Client: The site on my target, a stress-response A/B barrel domain-containing protein from Bacillota, mixes exposed backbone that needs hydrogen-bond partners with greasy patches and charged side chains. How does a nanobody satisfy them all?

The target sequence: MVKHVVCMKFKDRGEAPKIAQMLRSLVGKVPTLLSMEVGLDYMQSQRSYDLVLIATYASREALDAYSVHPEHKKVQEYIHGVREAVVAVDYEY

The starting nanobody: QVQLQESGGGLVQPGGSLRLSCAASGRTSSSYNNSWFRQAPGKEREFVAVASWKSDSRFYADSVQGRFTVSRDDAKNTVYLQMNSLKPEDTAVYYCAITARVNEYRYDLYWGQGTQVTVSA

Here is the predicted structure of the unmutated complex.
């Protein structure tokens, strides 16, 4: 199993609710996306990001298939235009 | 809670075919993906196949590509794994899993109890 954890910060944090809905809409469209949680930050401190994505995949190959899936690419393209910063951790378990 | 029950396992000769069923009950209205895993004795559980029902996308492990097919019957709330050209290496306990909505923020993976498939001469 692979865990994919991403924190995003947007140029305008008002985008975060829309991005969360777009990410959640991928469940059921991308087969290798086995579980997902998307949360919006409430703390809003100097070190805070705006949104967290926590997802699971069966393998590294399954995550690669997710990354290139057309539905994911549509969401990624929109996020790229509005994203200020991103950090990620991917690990096997 | 969502409950999953696999059936259709058994003993089959090499080259044979078998169809596994996965019946879902309980809170199933939010099921988005169905996956199949297997575990052979002394090995870790490995991915076999997954189907998306919103986009008709499928993803298969290389070891089963072209031999196994995932399908479903929405009226019966049942998912199938059609296994053709079976090999001794396919011997394992097969697990069904579904991705289902827990709340408005989260979708989790839920597991069945497993069904034994044995491919032996």
């Amino acid at each position: 199993m692979v865990k994919h954890v991403v924190c995003m910060k947007f140029k305008d944090r008002g985008e975060a609710p829309k991005i969360a809905q777009m990410l959640r809409s991928l469940v059921g469209k991308v087969p290798t996306l086995l579980s997902m949680e998307v949360g919006l930050d409430y703390m809003q401190s100097q070190r805070s990001y705006d949104l967290v994505l926590i997802a699971t995949y069966a393998s590294r190959e399954a995550l690669d298939a997710y990354s290139v899936h057309p539905e994911h690419k549509k969401v990624q393209e929109y996020i790229h235009g509005v994203r200020e910063a991103v950090v990620a951790v991917d690990y096997e378990y | 809670q969502v409950q999953l029950q696999e059936s259709g396992g058994g003993l089959v000769q090499p080259g044979g075919s078998l169809r596994l069923s996965c019946a879902a009950s309980g809170r199933t209205s939010s099921s988005y993906n169905n996956s199949w895993f297997r575990q052979a004795p002394g090995k870790e559980r490995e991915f076999v196949a997954v189907a998306s029902w919103k986009s008709d996308s499928r993803f298969y492990a290389d070891s089963v590509q072209g031999r196994f097919t995932v399908s479903r019957d929405d009226a019966k709330n049942t998912v199938y794994l059609q296994m053709n050209s079976l090999k001794p290496e396919d011997t394992a306990v097969y697990y069904c899993a579904i991705t289902a909505r827990v709340n408005e923020y989260r979708y989790d993976l839920y597991w069945g109890q497993g069904t034994q498939v044995t491919v032996s001469a």

Consultant: Every structure and outcome here is computed, and none of these binders has been made or measured. Numbering runs sequentially along each chain, without an antibody scheme. Initially, CDR1 and CDR2 meet the target loop from Val27 to Leu33, while CDR3 follows the target strand from Leu34 to Val38. Each step mutates the parent, meaning the best binder so far.

Client: What comes of Ser52Asn and Arg58Thr in CDR2, with Tyr105Asp in CDR3?

Consultant: The modelled interaction gets weaker. Asp105 gains a salt bridge to target Arg24, but position 52 shifts its hydrogen bond from the backbone of target Gly28 to Val27, and binder Lys54 loses its own backbone bond to Gly28. Position 58 stays peripheral. The disturbance at the loop may outweigh the new charge pair.

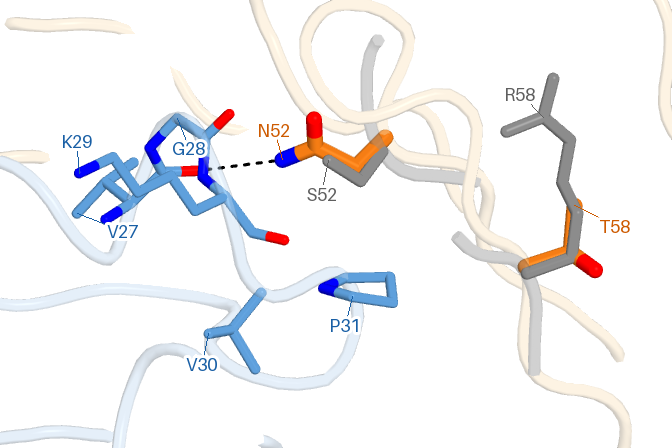
Ser52Asn and Arg58Thr beside target Val27 to Pro31, with old side chains gray, new ones orange and target residues blue. Only one of the repeated predictions is pictured each time, with dashes for its possible hydrogen bonds; only those that persist from model to model count as bonds in the text.

Client: And Ser57Gly in CDR2 with Leu109Thr in CDR3?

Consultant: That pair is computed to be very unfavorable. In the parent, Ser57 rests on target Pro31 and Leu109 on target Leu34. The variant has no reliable placement, so lost nonpolar contact is only a plausible explanation.

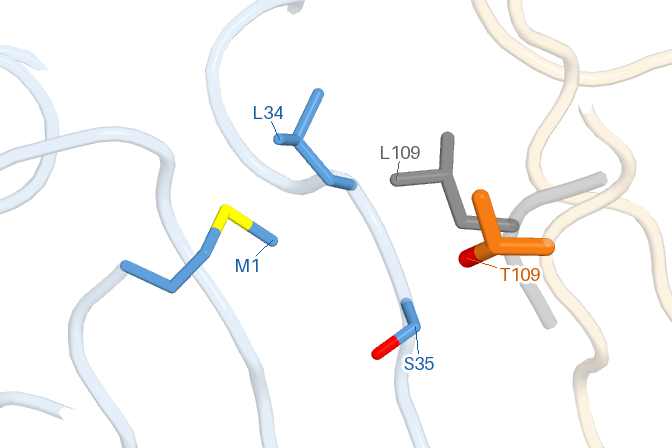
Leu109Thr laid onto the parent's pose, near target Met1, Leu34 and Ser35.

Client: What about Ser35Leu, Ser55Leu and Tyr107Val, one in each CDR?

Consultant: Predicted binding gets much weaker, with no trustworthy arrangement to inspect. Binder Ser35 only grazes target Leu34 in the parent, but Ser55 bonds to the backbone of target Lys29, and Tyr107 lies against target Arg24 and Val27. Leucine cannot make that side-chain bond, and valine lacks the ring's reach.

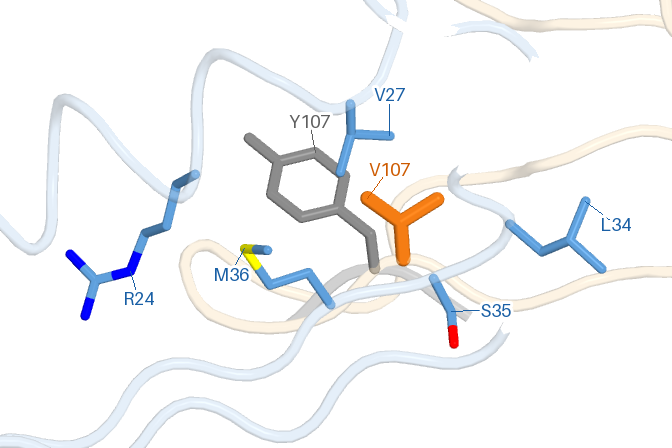
Tyr107Val among target Arg24, Val27 and Met36.

Client: Suppose Ser55Met comes with Asp108Glu in CDR3.

Consultant: The result is a weaker modelled interaction. Methionine touches target Lys29 and Glu71 but gives up serine's hydrogen bond. Binder Lys54 also loses its bond to target Gly28, and binder Ser57 leaves target Pro31. Position 108 remains marginal, which points tentatively to CDR2 as the cause.

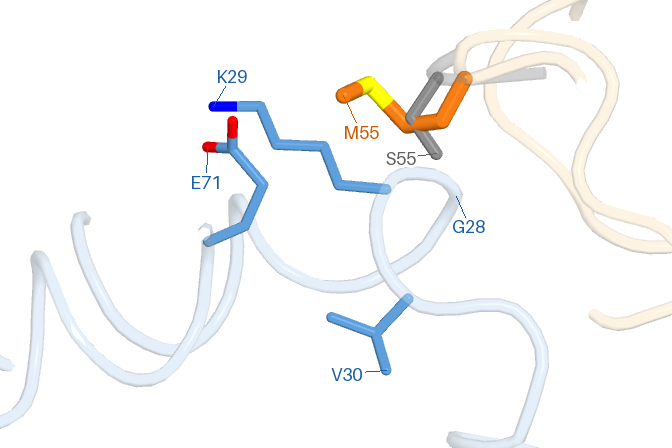
Ser55Met near target Lys29 and Glu71.

Client: How do Tyr32Phe in CDR1, Val50Ile in CDR2 and Asp108Met fare?

Consultant: They are computed to be strongly unfavorable. Phe32 still covers target Val27 and Gly28, Ile50 keeps target Pro31 and adds Leu34, and Met108 hardly engages. Binder Arg106 even gains a salt bridge to target Glu37. These contacts do not explain the drop.

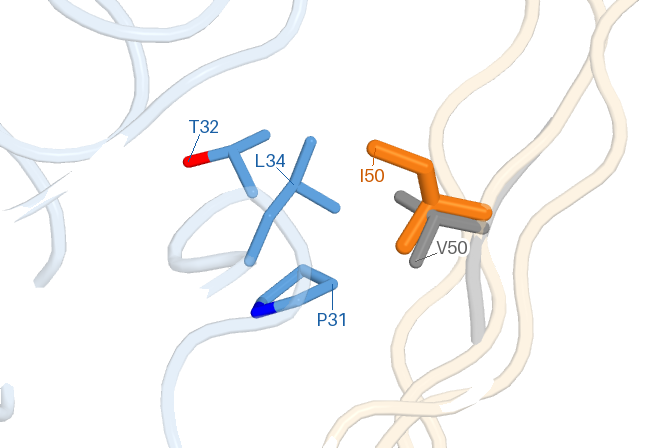
Val50Ile beside target Pro31, Thr32 and Leu34.

Client: What happens with Phe59Ala in CDR2, plus Thr99Val and Leu109Ile in CDR3?

Consultant: The modelled interaction becomes far weaker, and the binder's position is uncertain. Alanine removes a ring that spans target Thr32, Glu61, Ala62 and Ala65. Valine mimics threonine's shape but lacks the hydroxyl that bonds to the backbone of target Leu34, while isoleucine reshapes another contact with that leucine. Any of these could contribute.

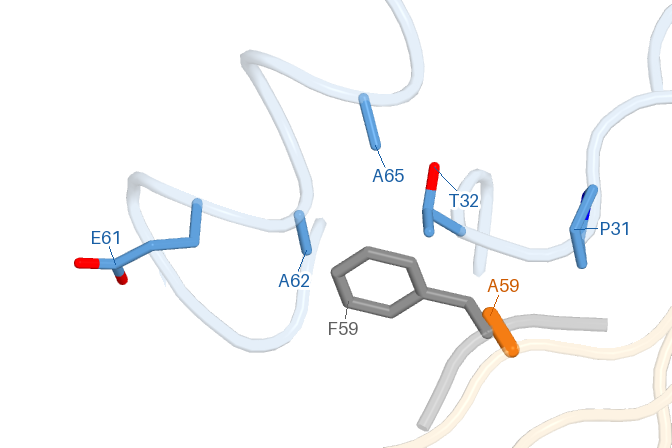
Phe59Ala overlaid on the parent's pose, with target Thr32, Glu61, Ala62 and Ala65.

Client: And Thr99Ser, Arg106Leu and Tyr107Ser, all in CDR3?

Consultant: Expected binding weakens sharply. Ser99 keeps its hydrogen bond but stops packing against target Leu34. Ser107 keeps the backbone bond to target Met36 but loses Arg24, and Leu106 still touches target Glu37. Binder Tyr32 also comes off the target loop. Preserving hydrogen bonds seems insufficient when the packing around them thins.

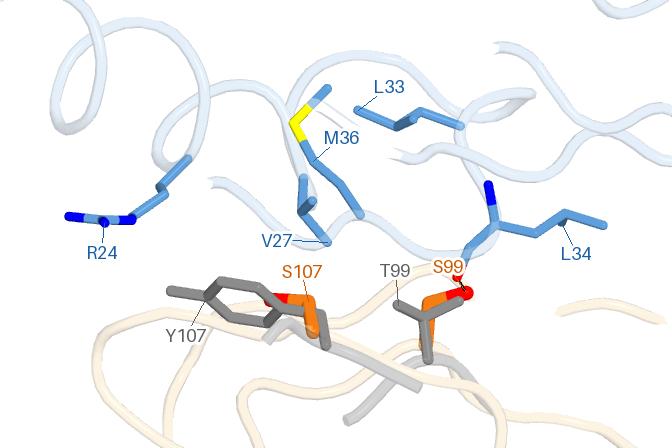
Tyr107Ser and Thr99Ser near target Arg24, Val27, Leu34 and Met36.

Client: What if Ser52Asn is paired with Tyr105Gly?

Consultant: This is computed to be highly unfavorable. Asn52 again switches from target Gly28 to Val27, and binder Lys54 again loses its bond to Gly28. Gly105 retains the backbone pairing with target Val38, but binder Glu104 lets go of target Arg24. Glycine's flexibility may loosen that stretch.

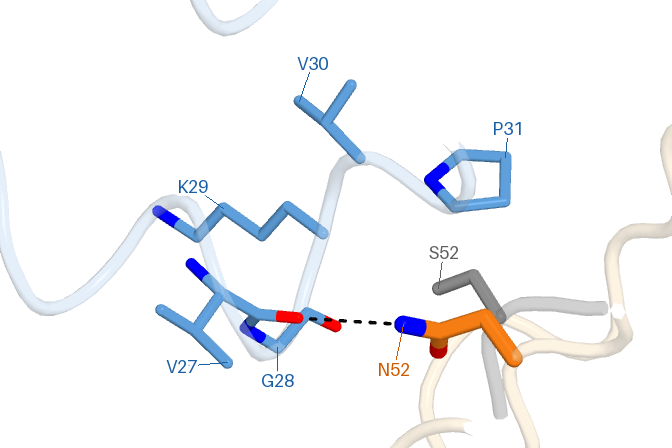
Ser52Asn against the target loop from Val27 to Pro31.

Client: How about Asn33Ile in CDR1 with Thr99Lys?

Consultant: The predicted interaction gets much weaker, and no dependable complex emerges. The parent's Asn33 bonds to the backbone of target Val30, Pro31 and Leu33, which isoleucine's side chain cannot do. Lysine puts a long, charged group where compact threonine meets target Leu34, probably a poor fit.

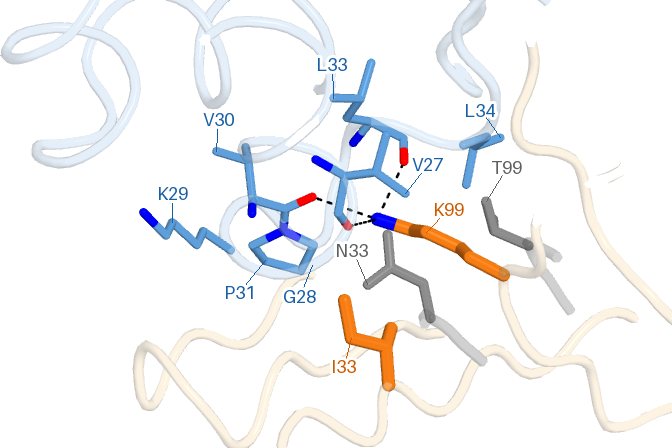
Thr99Lys and Asn33Ile near target Val30, Pro31, Leu33 and Leu34.

Client: What do Ser52Arg and Tyr107Glu do?

Consultant: They greatly weaken the modelled interaction, leaving the binding geometry unresolved. Arginine may crowd the spot where serine meets target Gly28 and Pro31. Glutamate could in principle pair with target Arg24, but it offers no aromatic face for that residue or for Val27.

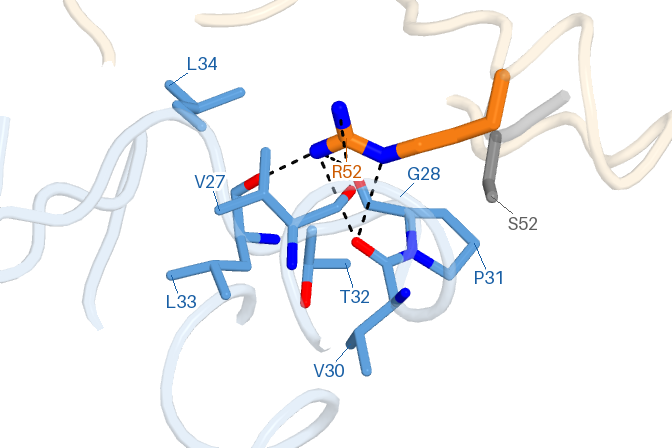
Ser52Arg beside target Gly28, Pro31 and their neighbors.

Client: And Ser55Thr, Tyr105Asn and Tyr107Phe?

Consultant: The modelled interaction gets stronger, and this becomes the parent. Asn105 adds a hydrogen bond to target Arg24 while keeping the backbone pairing with Val38. Phe107 preserves tyrosine's contacts with target Arg24, Val27 and Met36, so the hydroxyl looks dispensable. Thr55 rests on target Lys29, though serine's hydrogen bond is not seen in this comparison. The new bond to Arg24 may help, but no mutation is isolated.

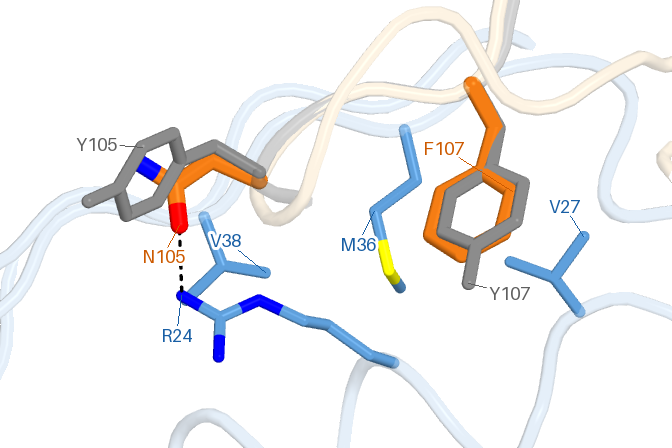
Tyr107Phe and Tyr105Asn with target Arg24, Val27, Met36 and Val38.

Client: From there, what about Ser57Glu with Glu104Arg in CDR3?

Consultant: The pair is computed to be favorable, and both are carried forward. Glu57 keeps contact with target Pro31 and reaches far enough to hydrogen-bond with His69. Binder Phe59 also picks up Pro31. Position 104 holds target Arg24 through its own backbone, so that bond survives the charge reversal. The histidine contact is the most visible gain, although either mutation could matter.

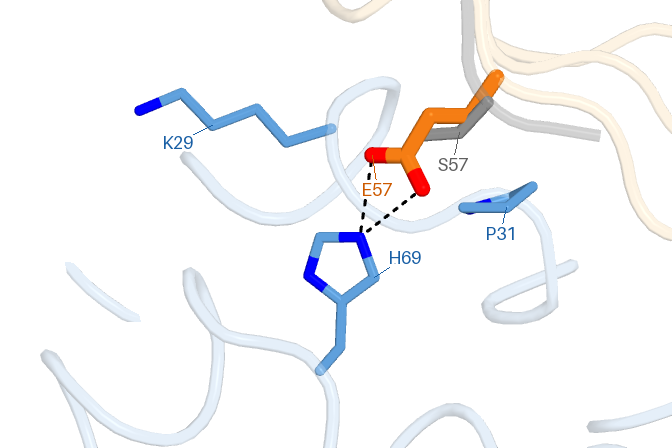
Ser57Glu near target Lys29, Pro31 and His69.

Client: What follows from Val50Tyr, Arg104Gln and Asn105Gly?

Consultant: Predicted binding is far weaker. Tyr50 extends beyond target Pro31 to Thr32, Leu34 and Ala58, but the binder's framework residues Phe37 and Phe47 lose target Met1 and Ala58, respectively. Positions 104 and 105 both lose their bonds to target Arg24. The bulky ring may displace its neighbors while CDR3 loosens.

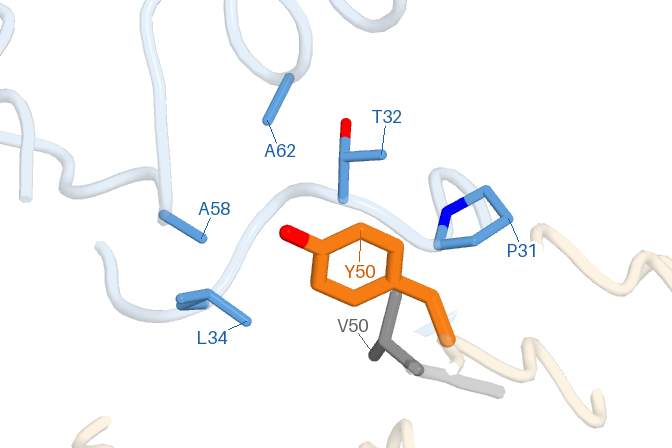
Val50Tyr among target Pro31, Thr32, Leu34 and Ala58.

Client: And Asn33Ile, Phe59Ser and Asn105Lys?

Consultant: These are computed to be very unfavorable, and the binder docks differently. Position 33 abandons its bonds to the loop backbone for contacts with target Thr32, Glu61 and Ala62. Ser59 ends up by target Met1, and Lys105 leaves target Arg24 and Val38. The replaced residues probably help set the orientation together.

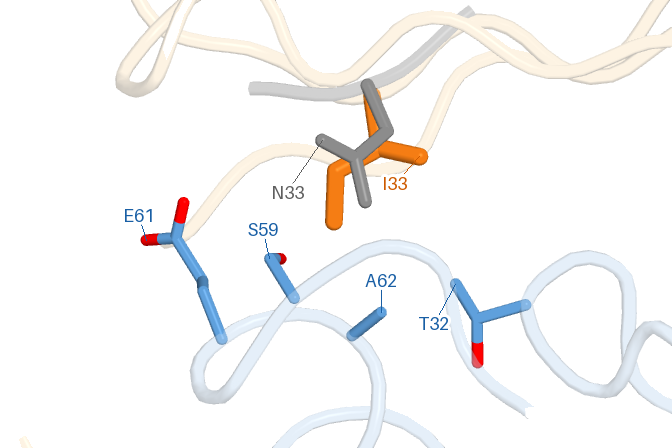
Asn33Ile with the parent laid onto the new pose, near target Thr32, Ser59, Glu61 and Ala62.

Client: How do Lys54Arg in CDR2 and Asn103Thr in CDR3 compare?

Consultant: The modelled interaction is essentially unchanged, so the parent stays. Arg54 still lies against target Gly28 and Lys29, but loses lysine's bonds to the target backbone and brings its positive charge near Lys29. Position 103 has no lasting contact either way. The contacts do not show why those apparent costs matter so little.

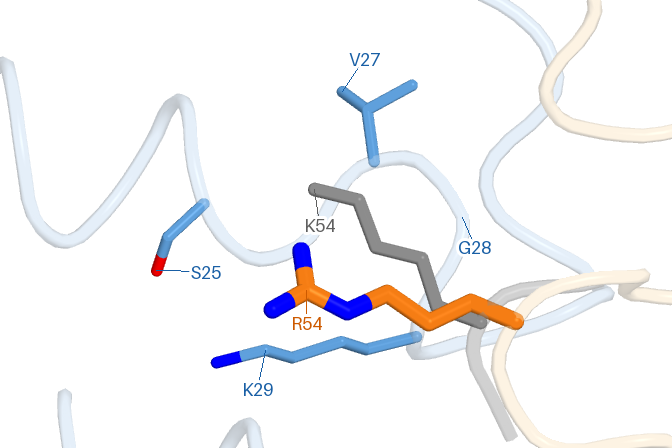
Lys54Arg beside target Ser25, Val27, Gly28 and Lys29.

Client: What about Asn33Met with Lys54Ser?

Consultant: Expected binding gets weaker. Methionine touches target Pro31 but cannot replace asparagine's bonds to the backbone of Pro31 and Leu33. Ser54 bonds to target Gly28 yet loses lysine's packing there and on Lys29. Nonpolar contact at position 33 appears a poor substitute for an amide, though both mutations may share the cost.

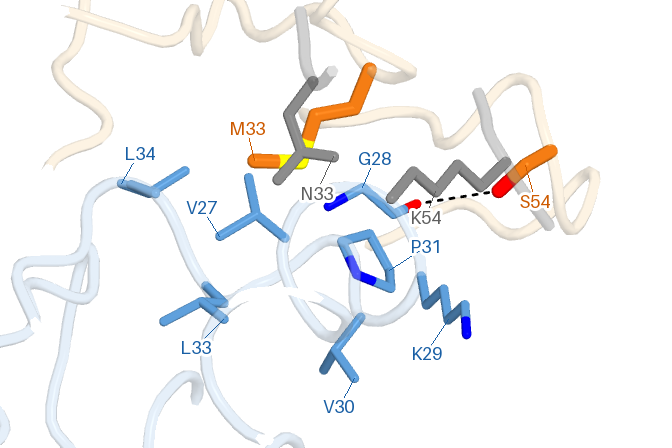
Asn33Met and Lys54Ser near target Gly28, Lys29, Pro31 and Leu33.

Client: And Phe59Ala with Asn105Phe?

Consultant: That step is computed to be unfavorable. Ala59 merely brushes target Thr32, whereas the ring also covers Pro31, Ala62 and Ala65. Phe105 maintains the backbone pairing with target Val38 but loses the bond to Arg24. Each mutation removes a plausible source of stability.

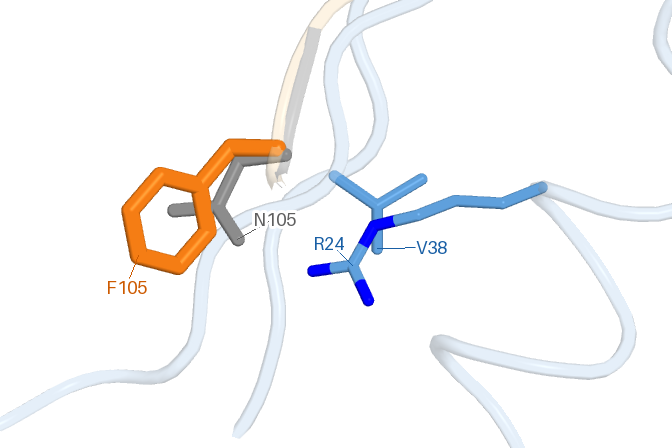
Asn105Phe with target Arg24 and Val38.

Client: What happens when Trp53Leu accompanies Lys54Arg in CDR2?

Consultant: The modelled interaction strengthens, and both mutations enter the parent. Trp53 only skims target Gly28, and Leu53 makes no persistent contact. Arg54 rests on Gly28 without lysine's hydrogen bonds. Binder Val50 gains target Thr32, while binder Thr55 loses target Lys29. Because Lys54Arg is about neutral alongside Asn103Thr, Leu53 or the combination may be responsible, but the contacts offer no clear reason.

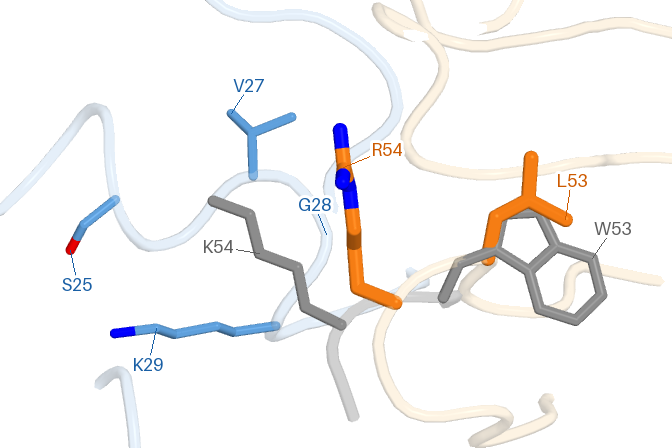
Lys54Arg and Trp53Leu near target Ser25, Val27, Gly28 and Lys29.

Client: How do Tyr32Val and Leu109Val turn out?

Consultant: Predicted binding weakens, so neither is kept. Val32 still meets target Val27 and Gly28, and Val109 still meets target Leu34. Smaller side chains may cover those partners less fully, although the contacts alone do not establish that.

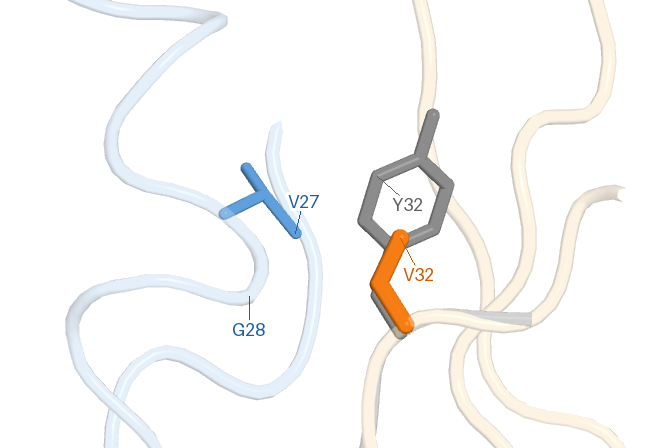
Tyr32Val beside target Val27 and Gly28.

Client: Which design comes out best overall?

Consultant: The one carrying Trp53Leu, Lys54Arg, Ser55Thr, Ser57Glu, Glu104Arg, Tyr105Asn and Tyr107Phe. Its modelled interaction is far stronger than the starting design's, and its interface is predicted with confidence.

Its sequence: QVQLQESGGGLVQPGGSLRLSCAASGRTSSSYNNSWFRQAPGKEREFVAVASLRTDERFYADSVQGRFTVSRDDAKNTVYLQMNSLKPEDTAVYYCAITARVNRNRFDLYWGQGTQVTVSA

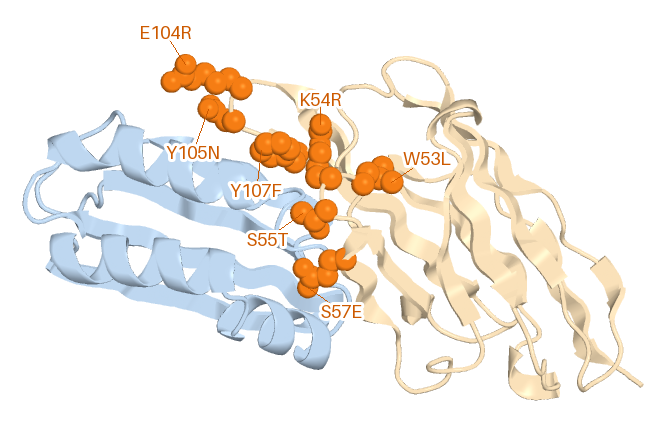
The whole final complex, with the target pale blue, the binder pale orange and side chains that differ from the start as orange spheres.

Client: So what does this target want from a binder?

Consultant: The predictions favor compact polar side chains against its exposed backbone: binder Asn33 at target Pro31 and Leu33, binder Ser52 at target Gly28, and binder Thr99 at target Leu34. Binder positions 105 and 107 add backbone pairing with target Val38 and Met36.

Around those bonds, they favor broad nonpolar cover. That means aromatic rings at binder position 32 for target Val27 and Gly28, at 59 for target Thr32, Ala62 and Ala65, and at 107 for target Arg24 and Val27. Binder Val50, Leu109, Phe37 and Phe47 complete the packing. At the edges, the favored designs have Glu57 reaching target His69 and Asn105 reaching target Arg24, while binder position 104 accepts either charge and 54 accepts lysine or arginine.

The predictions disfavor combinations that make binder position 33 nonpolar, enlarge 50 or 52, replace Thr99 or Leu109, put glycine at 105, or strip the rings from 32, 59 or 107. Since every step changes several residues together, these preferences remain inferences from recurring patterns.